# Mutating a nanobody against an Acidobacteriota peroxiredoxin

The surface covered by this nanobody is a patch of loops and helices on a peroxiredoxin from Acidobacteriota, mixing aromatic, polar and acidic side chains. All structures and binding outcomes here are computed predictions, and none is measured in an assay.

Target sequence: MVFFGMQKLKRMAIALTIASSFGVLTSEVAHAQQNVHAVIVAKADRKPAPHFDLVAADGKTVQVSNYRGKVVLLNFWATKCGGCILEIPSFMELQQTYGKNGFTAVGISADIPYEGLKSPDEAWGLVRPFMASHKLNYPILMGDDKVVDAYGFPSYPATYLIDRSGKIAATYVGVVSKDDVEANIKILLAEH

Starting nanobody: EVQLVESGGGVVQPGGSLRLSCVASRIIVKEYEMAWYRQTPGNQRDWLATIIPGGRINYADSVKGRFTVSRDNAKNTVYLQMNSLRPEDTALYYCRDQDGFYWGQGTLVTVSS

Predicted starting complex, target first:
């Protein structure tokens, strides 16, 4: 009887020791909360970006293959996603800086799955005013459950760097570090 | 200020089940992307599952089929039902408001024979 009680205390002491190493993580938690980094996947290991065929704000249909030859920042976002909105100014700056040099940002609105909306028209009713008021300078395409499922990201925002051959070179889940993604864009732009 | 309070942790045998609760204040959980994480000492917090306002749920491969997320909007609560628990599931479990970057303080789950 006393022997079993002492074994429980030893197991609790091990758990307390595990918990005591917890305080070293405060600075890492702060980095994870704000901005995320990604490492470029080696060219031989990159996988094709999942196909999409989506409607742009101007009513034209856009396929992922339309961007072959360019480095693409593909961003999944929604108008009511706070973290998504925080990073948009960074993408606008990147579009301004690199948009004439073989780069484009592309936003895929996930407002339909994010809010449980019934139709693309309902989603465009949220997205078009947002685009106008924030003066977005890169294309926005209307996403759905199909394209979200195809890319399979765990949470919003999610951003993919796609190389000139249409392969995913980096994946960001969370608010992107502008400096990190800019460095990776430059690497991809320098590839042949 | 936003507060997230996890509860329902405890000691359970391998193969057992627990249901964790995350009660939120000052936000409406239905309106935000909410997530569950867990952490072992010396490691980063591991993502487990996310539920978005529209109700879609994503799971990490390590827990898919064993863990289930749900919400009770009347109680402003997100749940993590954990079944078929294993010793490697021993961790501090956190609820997170993904949009506001708020964390709960965690609830301890210990799986041991």
């Amino acid at each position: 009887m006393v022997f079993f009680g002492m074994q429980k205390l030893k197991r609790m002491a091990i758990a307390l020791t595990i918990a005591s190493s917890f305080g070293v993580l405060t600075s890492e938690v702060a980095h994870a909360q704000q901005n995320v980094h990604a490492v470029i996947v080696a060219k031989a290991d990159r996988k094709p970006a999942p196909h999409f065929d989506l409607v742009a704000a101007d009513g034209k249909t856009v396929q992922v293959s339309n961007y072959r030859g360019k480095v693409v920042l593909l961003n999944f976002w929604a108008t009511k996603c706070g973290g998504c909105i925080l990073e948009i100014p960074s993408f606008m700056e990147l579009q301004q800086t690199y948009g004439k040099n073989g780069f484009t940002a592309v936003g895929i609105s996930a407002d339909i799955p994010y809010e449980g909306l019934k139709s693309p028209d309902e989603a465009w009713g949220l997205v078009r005013p947002f685009m106008a008021s924030h003066k977005l300078n890169y294309p926005i395409l209307m996403g759905d459950d199909k394209v979200v499922d195809a890319y399979g990201f765990p949470s919003y925002p999610a951003t993919y760097l796609i190389d000139r051959s249409g392969k995913i070179a980096a994946t960001y889940v969370g608010v992107v570090s502008k400096d990190d993604v800019e460095a990776n864009i430059k690497i991809l732009l320098a590839e042949h | 200020e936003v507060q997230l309070v996890e509860s329902g942790g405890g000691v359970v045998q391998p193969g057992g089940s627990l249901r964790l609760s995350c009660v939120a204040s000052r936000i409406i959980v239905k309106e935000y992307e909410m997530a569950w994480y867990r952490q072992t000492p010396g490691n980063q917090r591991d993502w487990l599952a996310t539920i978005i306002p529209g109700g879609r749920i994503n799971y990490a491969d390590s827990v898919k089929g064993r863990f289930t997320v749900s919400r009770d909007n009347a109680k402003n609560t997100v749940y993590l039902q954990m079944n078929s628990l294993r010793p490697e599931d021993t961790a501090l479990y956190y609820c997170r408001d993904q949009d506001g970057f708020y964390w709960g303080q965690g609830t301890l789950v210990t799986v041991s024979s």

Numbering is sequential along each chain, without an antibody numbering scheme. Mutations are always in the binder, and target residues are marked as such. Each step is built on and compared with the reference, the best design so far. The first reference is the starting nanobody, which the model cannot place confidently on the target.

## Step 1: G54Y

G54, in CDR2, has no known partner yet. In the G54Y variant, predicted recognition of the target is poorer than in the reference. The placement stays uncertain, so contacts offer no explanation.

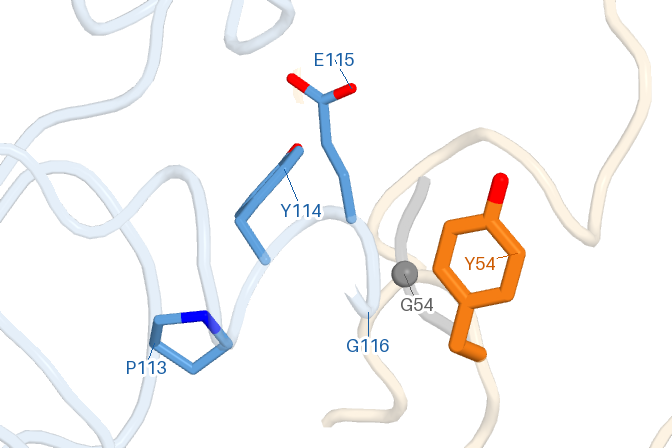
G54Y near target Y114 and E115, with the old side chain gray, the new one orange and target residues blue. Here and below, any dashes link polar atoms that lie close in one sampled model; a bond that most other predictions lack is treated as absent in the text.

## Step 2: T50V, G54L, R56M, D99N

Three CDR2 positions turn hydrophobic and D99 in CDR3 loses its charge; none has established contacts. Given these mutations, the model would expect diminished binding. Again there is no reliable pose to interpret.

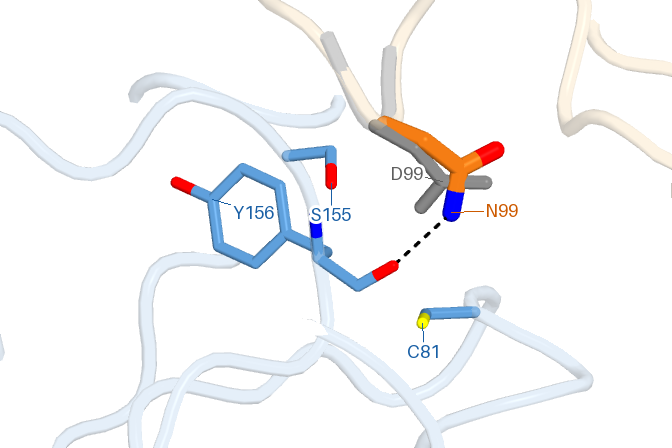
D99N near target C81, S155 and Y156.

## Step 3: E33Q, Q98N

E33 in CDR1 becomes a neutral amide and Q98 in CDR3 shortens, both without known partners. Under this pair, predicted affinity moves sharply upward, and the variant becomes the reference. A defined pose appears: binder Q33 lies against target Y156 and hydrogen-bonds to its backbone, while N98 only grazes target S155. An amide can donate a hydrogen bond where a carboxylate cannot, which makes E33Q the likelier cause, though it is not tested alone.

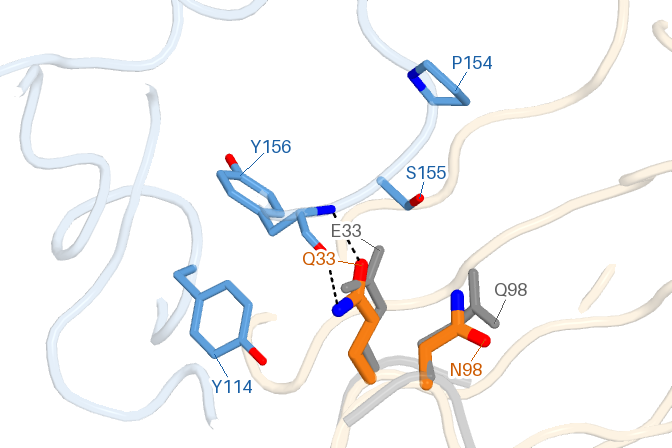
E33Q and Q98N near target Y114, S155 and Y156.

## Step 4: Q33E, I52Y, G54M, R56Y

Binder Q33 holds target Y156, and I52 rests on target Y114 and Y156. G54 shares a backbone hydrogen bond with target Y114, and R56 forms salt bridges with target D145 and D149. In this variant, modelled recognition is far poorer. The defined pose disappears, and with four contacts altered at once the blame cannot be assigned.

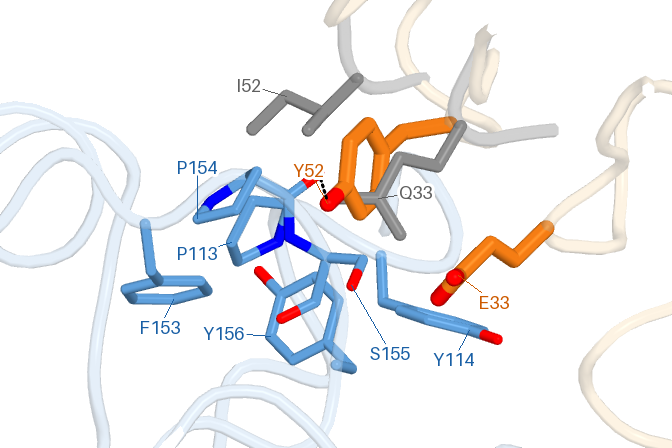
I52Y and Q33E near target Y114, P154 and Y156.

## Step 5: P53Y

P53, in CDR2, sits against target Y114. Given P53Y, the model would expect greatly diminished binding. The tyrosine touches target K80 and E115 as well as Y114, and the binder moves. Proline's rigidity may shape the loop in a way that extra contacts cannot replace.

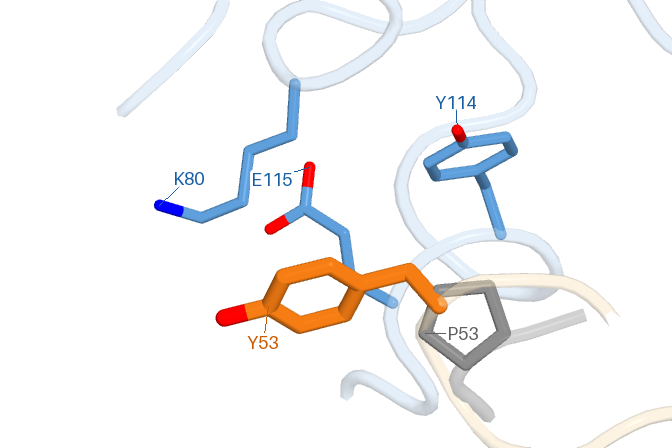
P53Y near target K80, Y114 and E115.

## Step 6: I52Y

I52 lies against target Y114 and Y156. Under I52Y, predicted affinity moves downward. The ring keeps both partners, reaches target S155 and hydrogen-bonds to the target P154 backbone. As the pose shifts, binder T50 trades contact with S155 for a bond to that same backbone, and binder N58 loses its own bond there. The ring is probably too bulky.

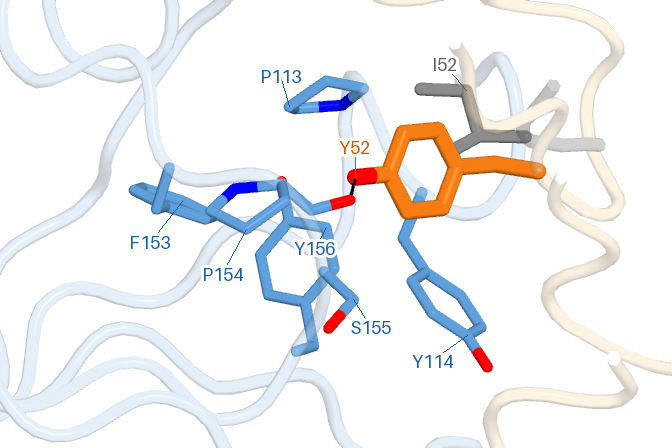
I52Y near target Y114, P154, S155 and Y156.

## Step 7: I52L, R56G, N98I, D99T

I52 touches both target tyrosines, R56 pairs with the two target aspartates, N98 skims target S155, and D99 hydrogen-bonds to target Y114. In this variant, predicted recognition is much poorer. L52 keeps the tyrosines and I98 meets S155, but G56 forms no salt bridge and T99 has no stable partner. Binder T50 gains the target P154 backbone bond as N58 loses it, and binder F101 leaves target L86. The missing salt bridges are a plausible cause.

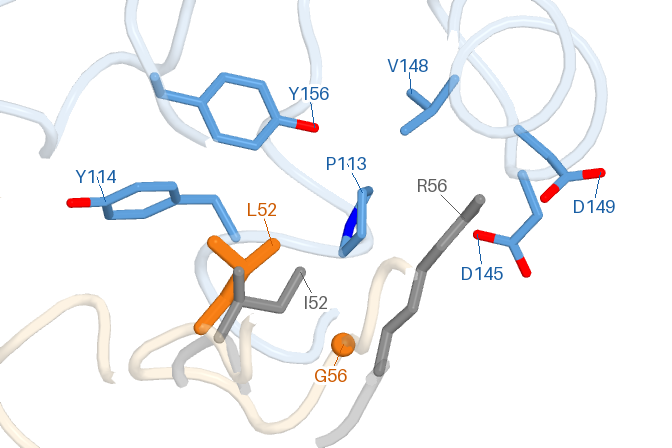
I52L and R56G near target Y114, D145, D149 and Y156.

## Step 8: T50L, R56K, N98E, D99Y

T50 and, faintly, N98 touch target S155; R56 holds the target aspartates and D99 bonds to target Y114. Given these mutations, the model would expect greatly diminished binding. No dependable pose survives. Keeping a positive charge at 56 is evidently not enough in this combination.

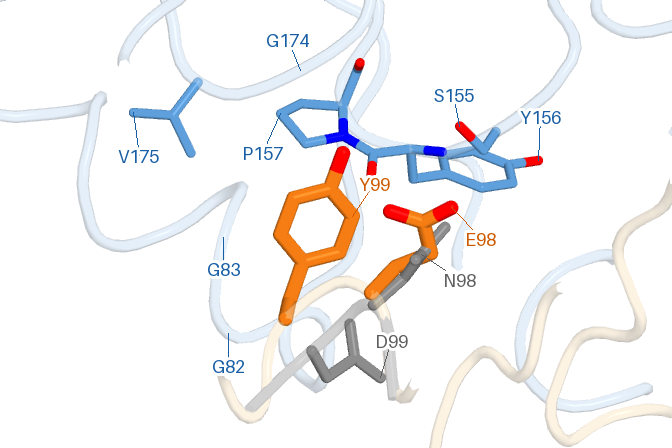
D99Y and N98E, overlaid on the earlier pose, near target G83, S155 and Y156.

## Step 9: I52L

The isoleucine contacts target Y114 and Y156. Under I52L, predicted affinity moves upward, and L52 is carried forward. Leucine touches the same rings, while a shift in pose lets binder T50 bond to the target P154 backbone. Unlike in steps 6 and 7, N58 keeps its bond too. Moving the side chain's branch outward probably lets CDR2 seat better.

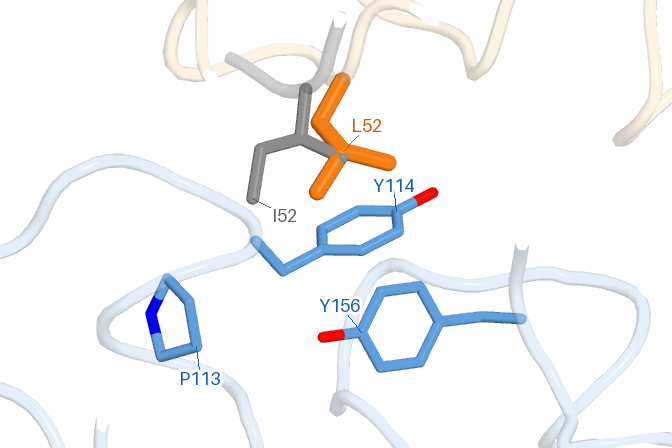
I52L near target P113, Y114 and Y156.

## Step 10: T50S, P53N, D99E, F101Y

T50 engages target P154 and S155, P53 and D99 meet target Y114, and F101 in CDR3 lies on target Q33 and L86. In this variant, computed recognition is far poorer. Three of the swaps are conservative, yet the pose becomes uncertain. Losing the proline would fit step 5, but is not isolated here.

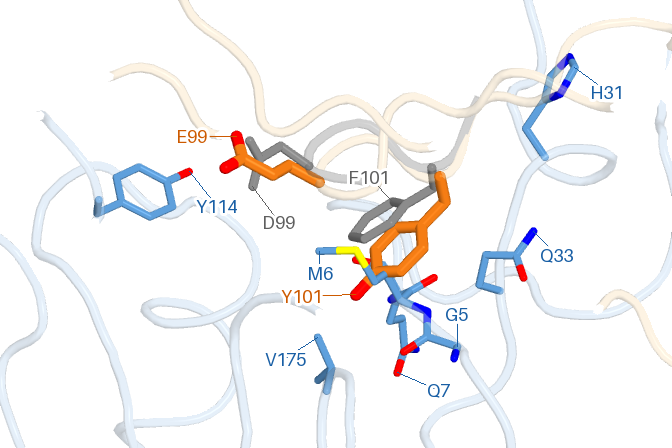
F101Y and D99E, overlaid on the earlier pose, near target H31, Q33 and Y114.

## Step 11: L52H

L52 rests on the two target tyrosines. Given L52H, the model would expect much weaker binding. Histidine keeps both and adds target S155, but the binder shifts and its N58 loses the bond to target P154. As with tyrosine, a flat, partly polar ring seems to fit worse than an aliphatic chain.

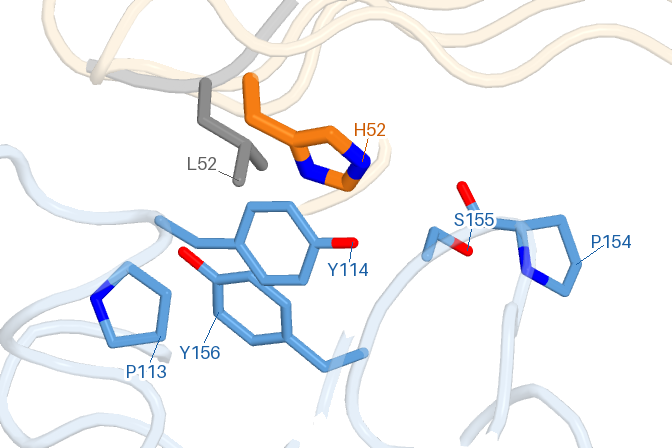
L52H near target Y114, P154, S155 and Y156.

## Step 12: Y102L

Y102, in CDR3, has no lasting target contact. Under Y102L, predicted affinity hardly moves, and the reference stays. Although the pose shifts, leucine finds no partner either, which probably explains the tolerance.

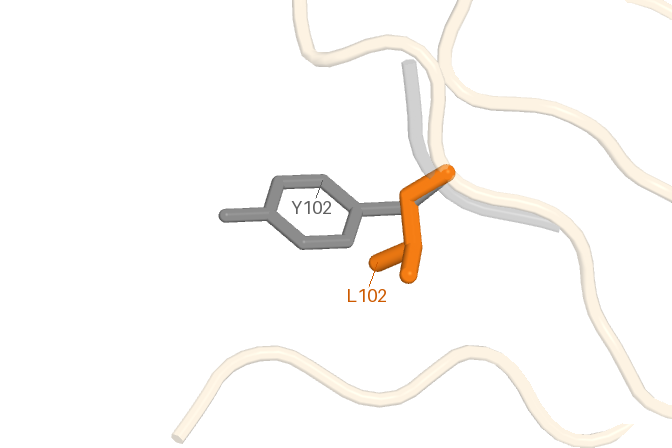
Y102L, with no target residue close enough to draw.

## Step 13: G54V, R56N, D99V, Y102F

G54 and D99 bond to target Y114, R56 pairs with the target aspartates, and Y102 is free. In this variant, predicted recognition is far poorer. The model can no longer place the binder, plausibly because several polar contacts are disturbed together.

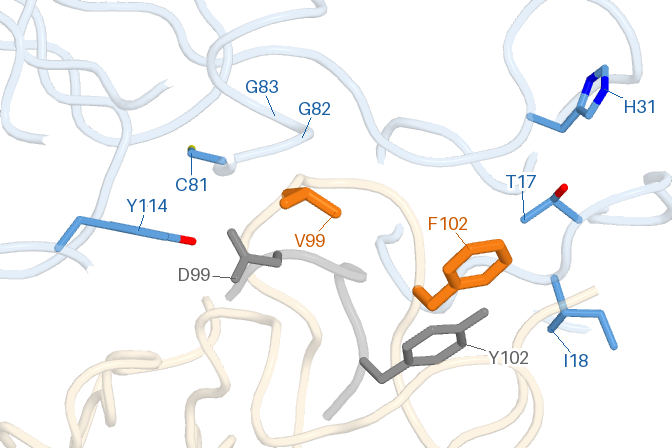
D99V and Y102F near target H31, C81 and Y114.

## Step 14: G54I

G54 bonds to target Y114, backbone to backbone. Given G54I, the model would expect greatly diminished binding. That bond survives, isoleucine adds target E115 and G116, and binder F101 reaches target G83. However, T50, L52 and R56 lose their holds on target P154, Y114 and D145, respectively. A large side chain here appears to push CDR2 out of position.

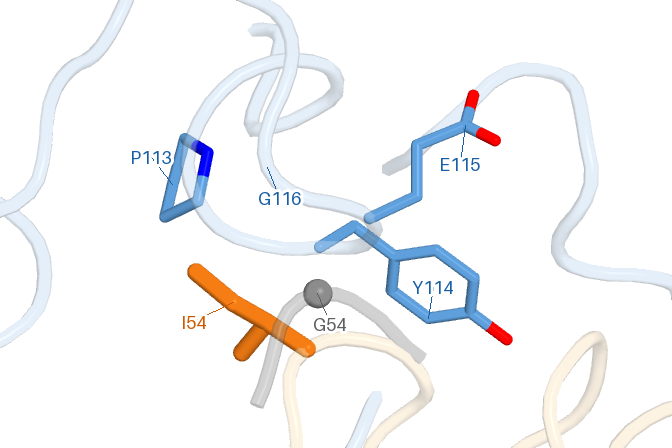
G54I near target Y114, E115 and G116.

## Step 15: R96H, Y102Q

Neither CDR3 residue touches the target consistently. Under this pair, modelled affinity is essentially unchanged, and neither mutation is kept. The pose shifts and Q102 meets target K10, to no apparent benefit, while H96 stays unengaged.

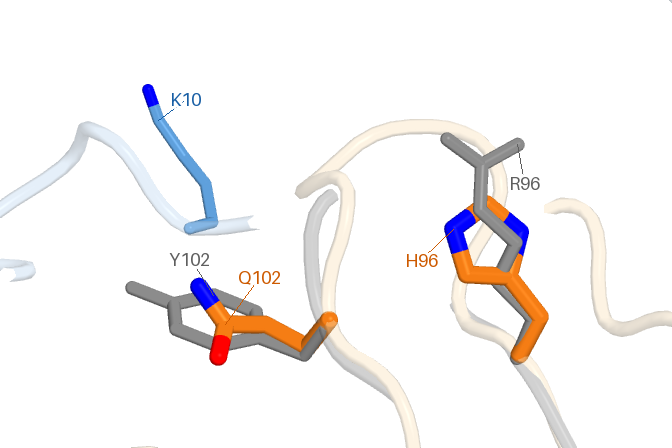
Y102Q and R96H near target K10.

## Step 16: L52K, D99H

L52 lies on target Y114 and Y156, and D99 bonds to Y114. In this variant, predicted recognition is much poorer, with no trustworthy pose. A charge at the hydrophobic position 52 may be costly, though D99H could contribute.

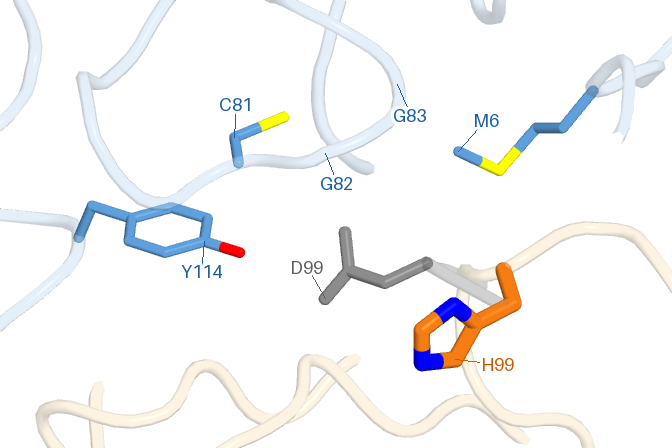
D99H, overlaid on the earlier pose, near target C81, G83 and Y114.

## Step 17: N98Q, D99S, G100N, F101G

In CDR3, N98 skims target S155, D99 bonds to target Y114, G100 is free, and F101 covers target Q33 and L86. Given these mutations, the model would expect improved binding, and all four enter the reference. In a shifted pose, Q98 settles against S155, while S99, N100 and G101 only brush target Q33, with S99 also near Y114. The contacts do not explain the gain well, and no single mutation can claim it.

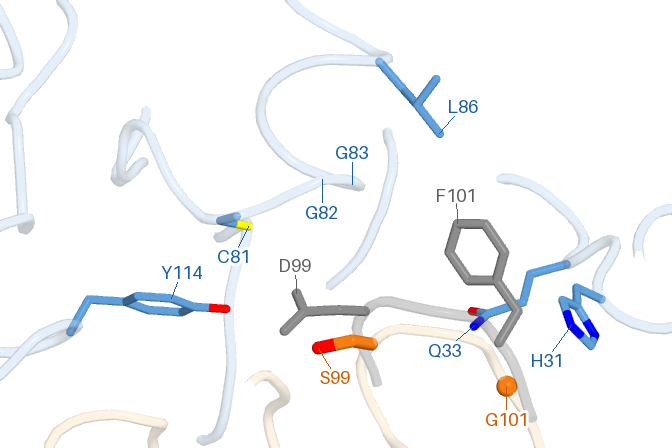
D99S and F101G near target Q33, L86 and Y114.

## Step 18: G101R

G101 makes only glancing contact with target Q33. Under G101R, predicted affinity moves downward. Arginine reaches target V175 and the pose shifts. The loop may prefer glycine's flexibility, but the contacts leave the cause open.

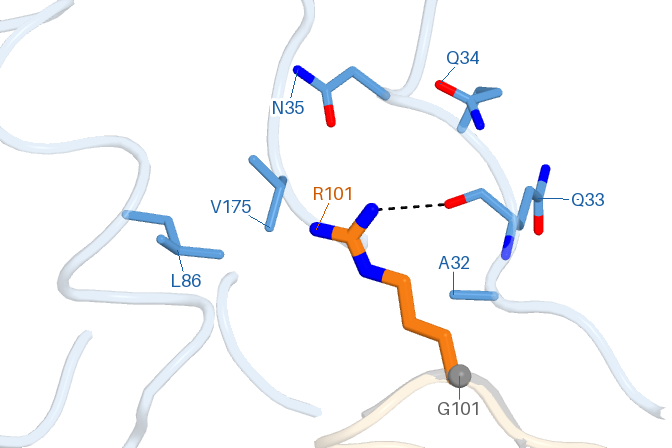
G101R near target Q33, L86 and V175.

## The resulting design

The best design is that of step 17, carrying E33Q, I52L, D99S, G100N and F101G. It has a confidently modelled interface and is predicted to bind far better than the start.

Final nanobody: EVQLVESGGGVVQPGGSLRLSCVASRIIVKEYQMAWYRQTPGNQRDWLATILPGGRINYADSVKGRFTVSRDNAKNTVYLQMNSLRPEDTALYYCRDQSNGYWGQGTLVTVSS

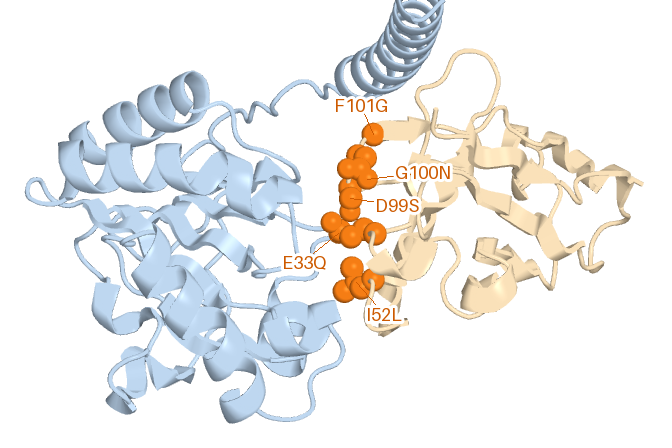
The final complex, with the target pale blue, the binder pale orange and side chains that differ from the start as orange spheres.

## What the predictions favor

The interface centers on target Y114 and the target loop from F153 to Y156. The predictions favor a neutral amide at binder position 33, touching both tyrosines and bonding to the Y156 backbone, and leucine at 52 against the same rings. P53 and G54 fit closely against target Y114. Binder T50 and N58 supply small polar groups for the target backbone around P154, on which framework W47 rests. R56 provides a long, positive side chain for target D145 and D149, although it is never mutated alone.

CDR3 contributes more lightly: Q98 meets target S155 and Y102 meets target A30, and the earlier contacts of D99 and F101 prove dispensable in combination.

The predictions argue against rings at 52, tyrosine at 53, bulk at 54 and arginine at 101. Single mutations that add contacts in CDR2 repeatedly fare worse, so the model favors side chains that preserve this loop's fit.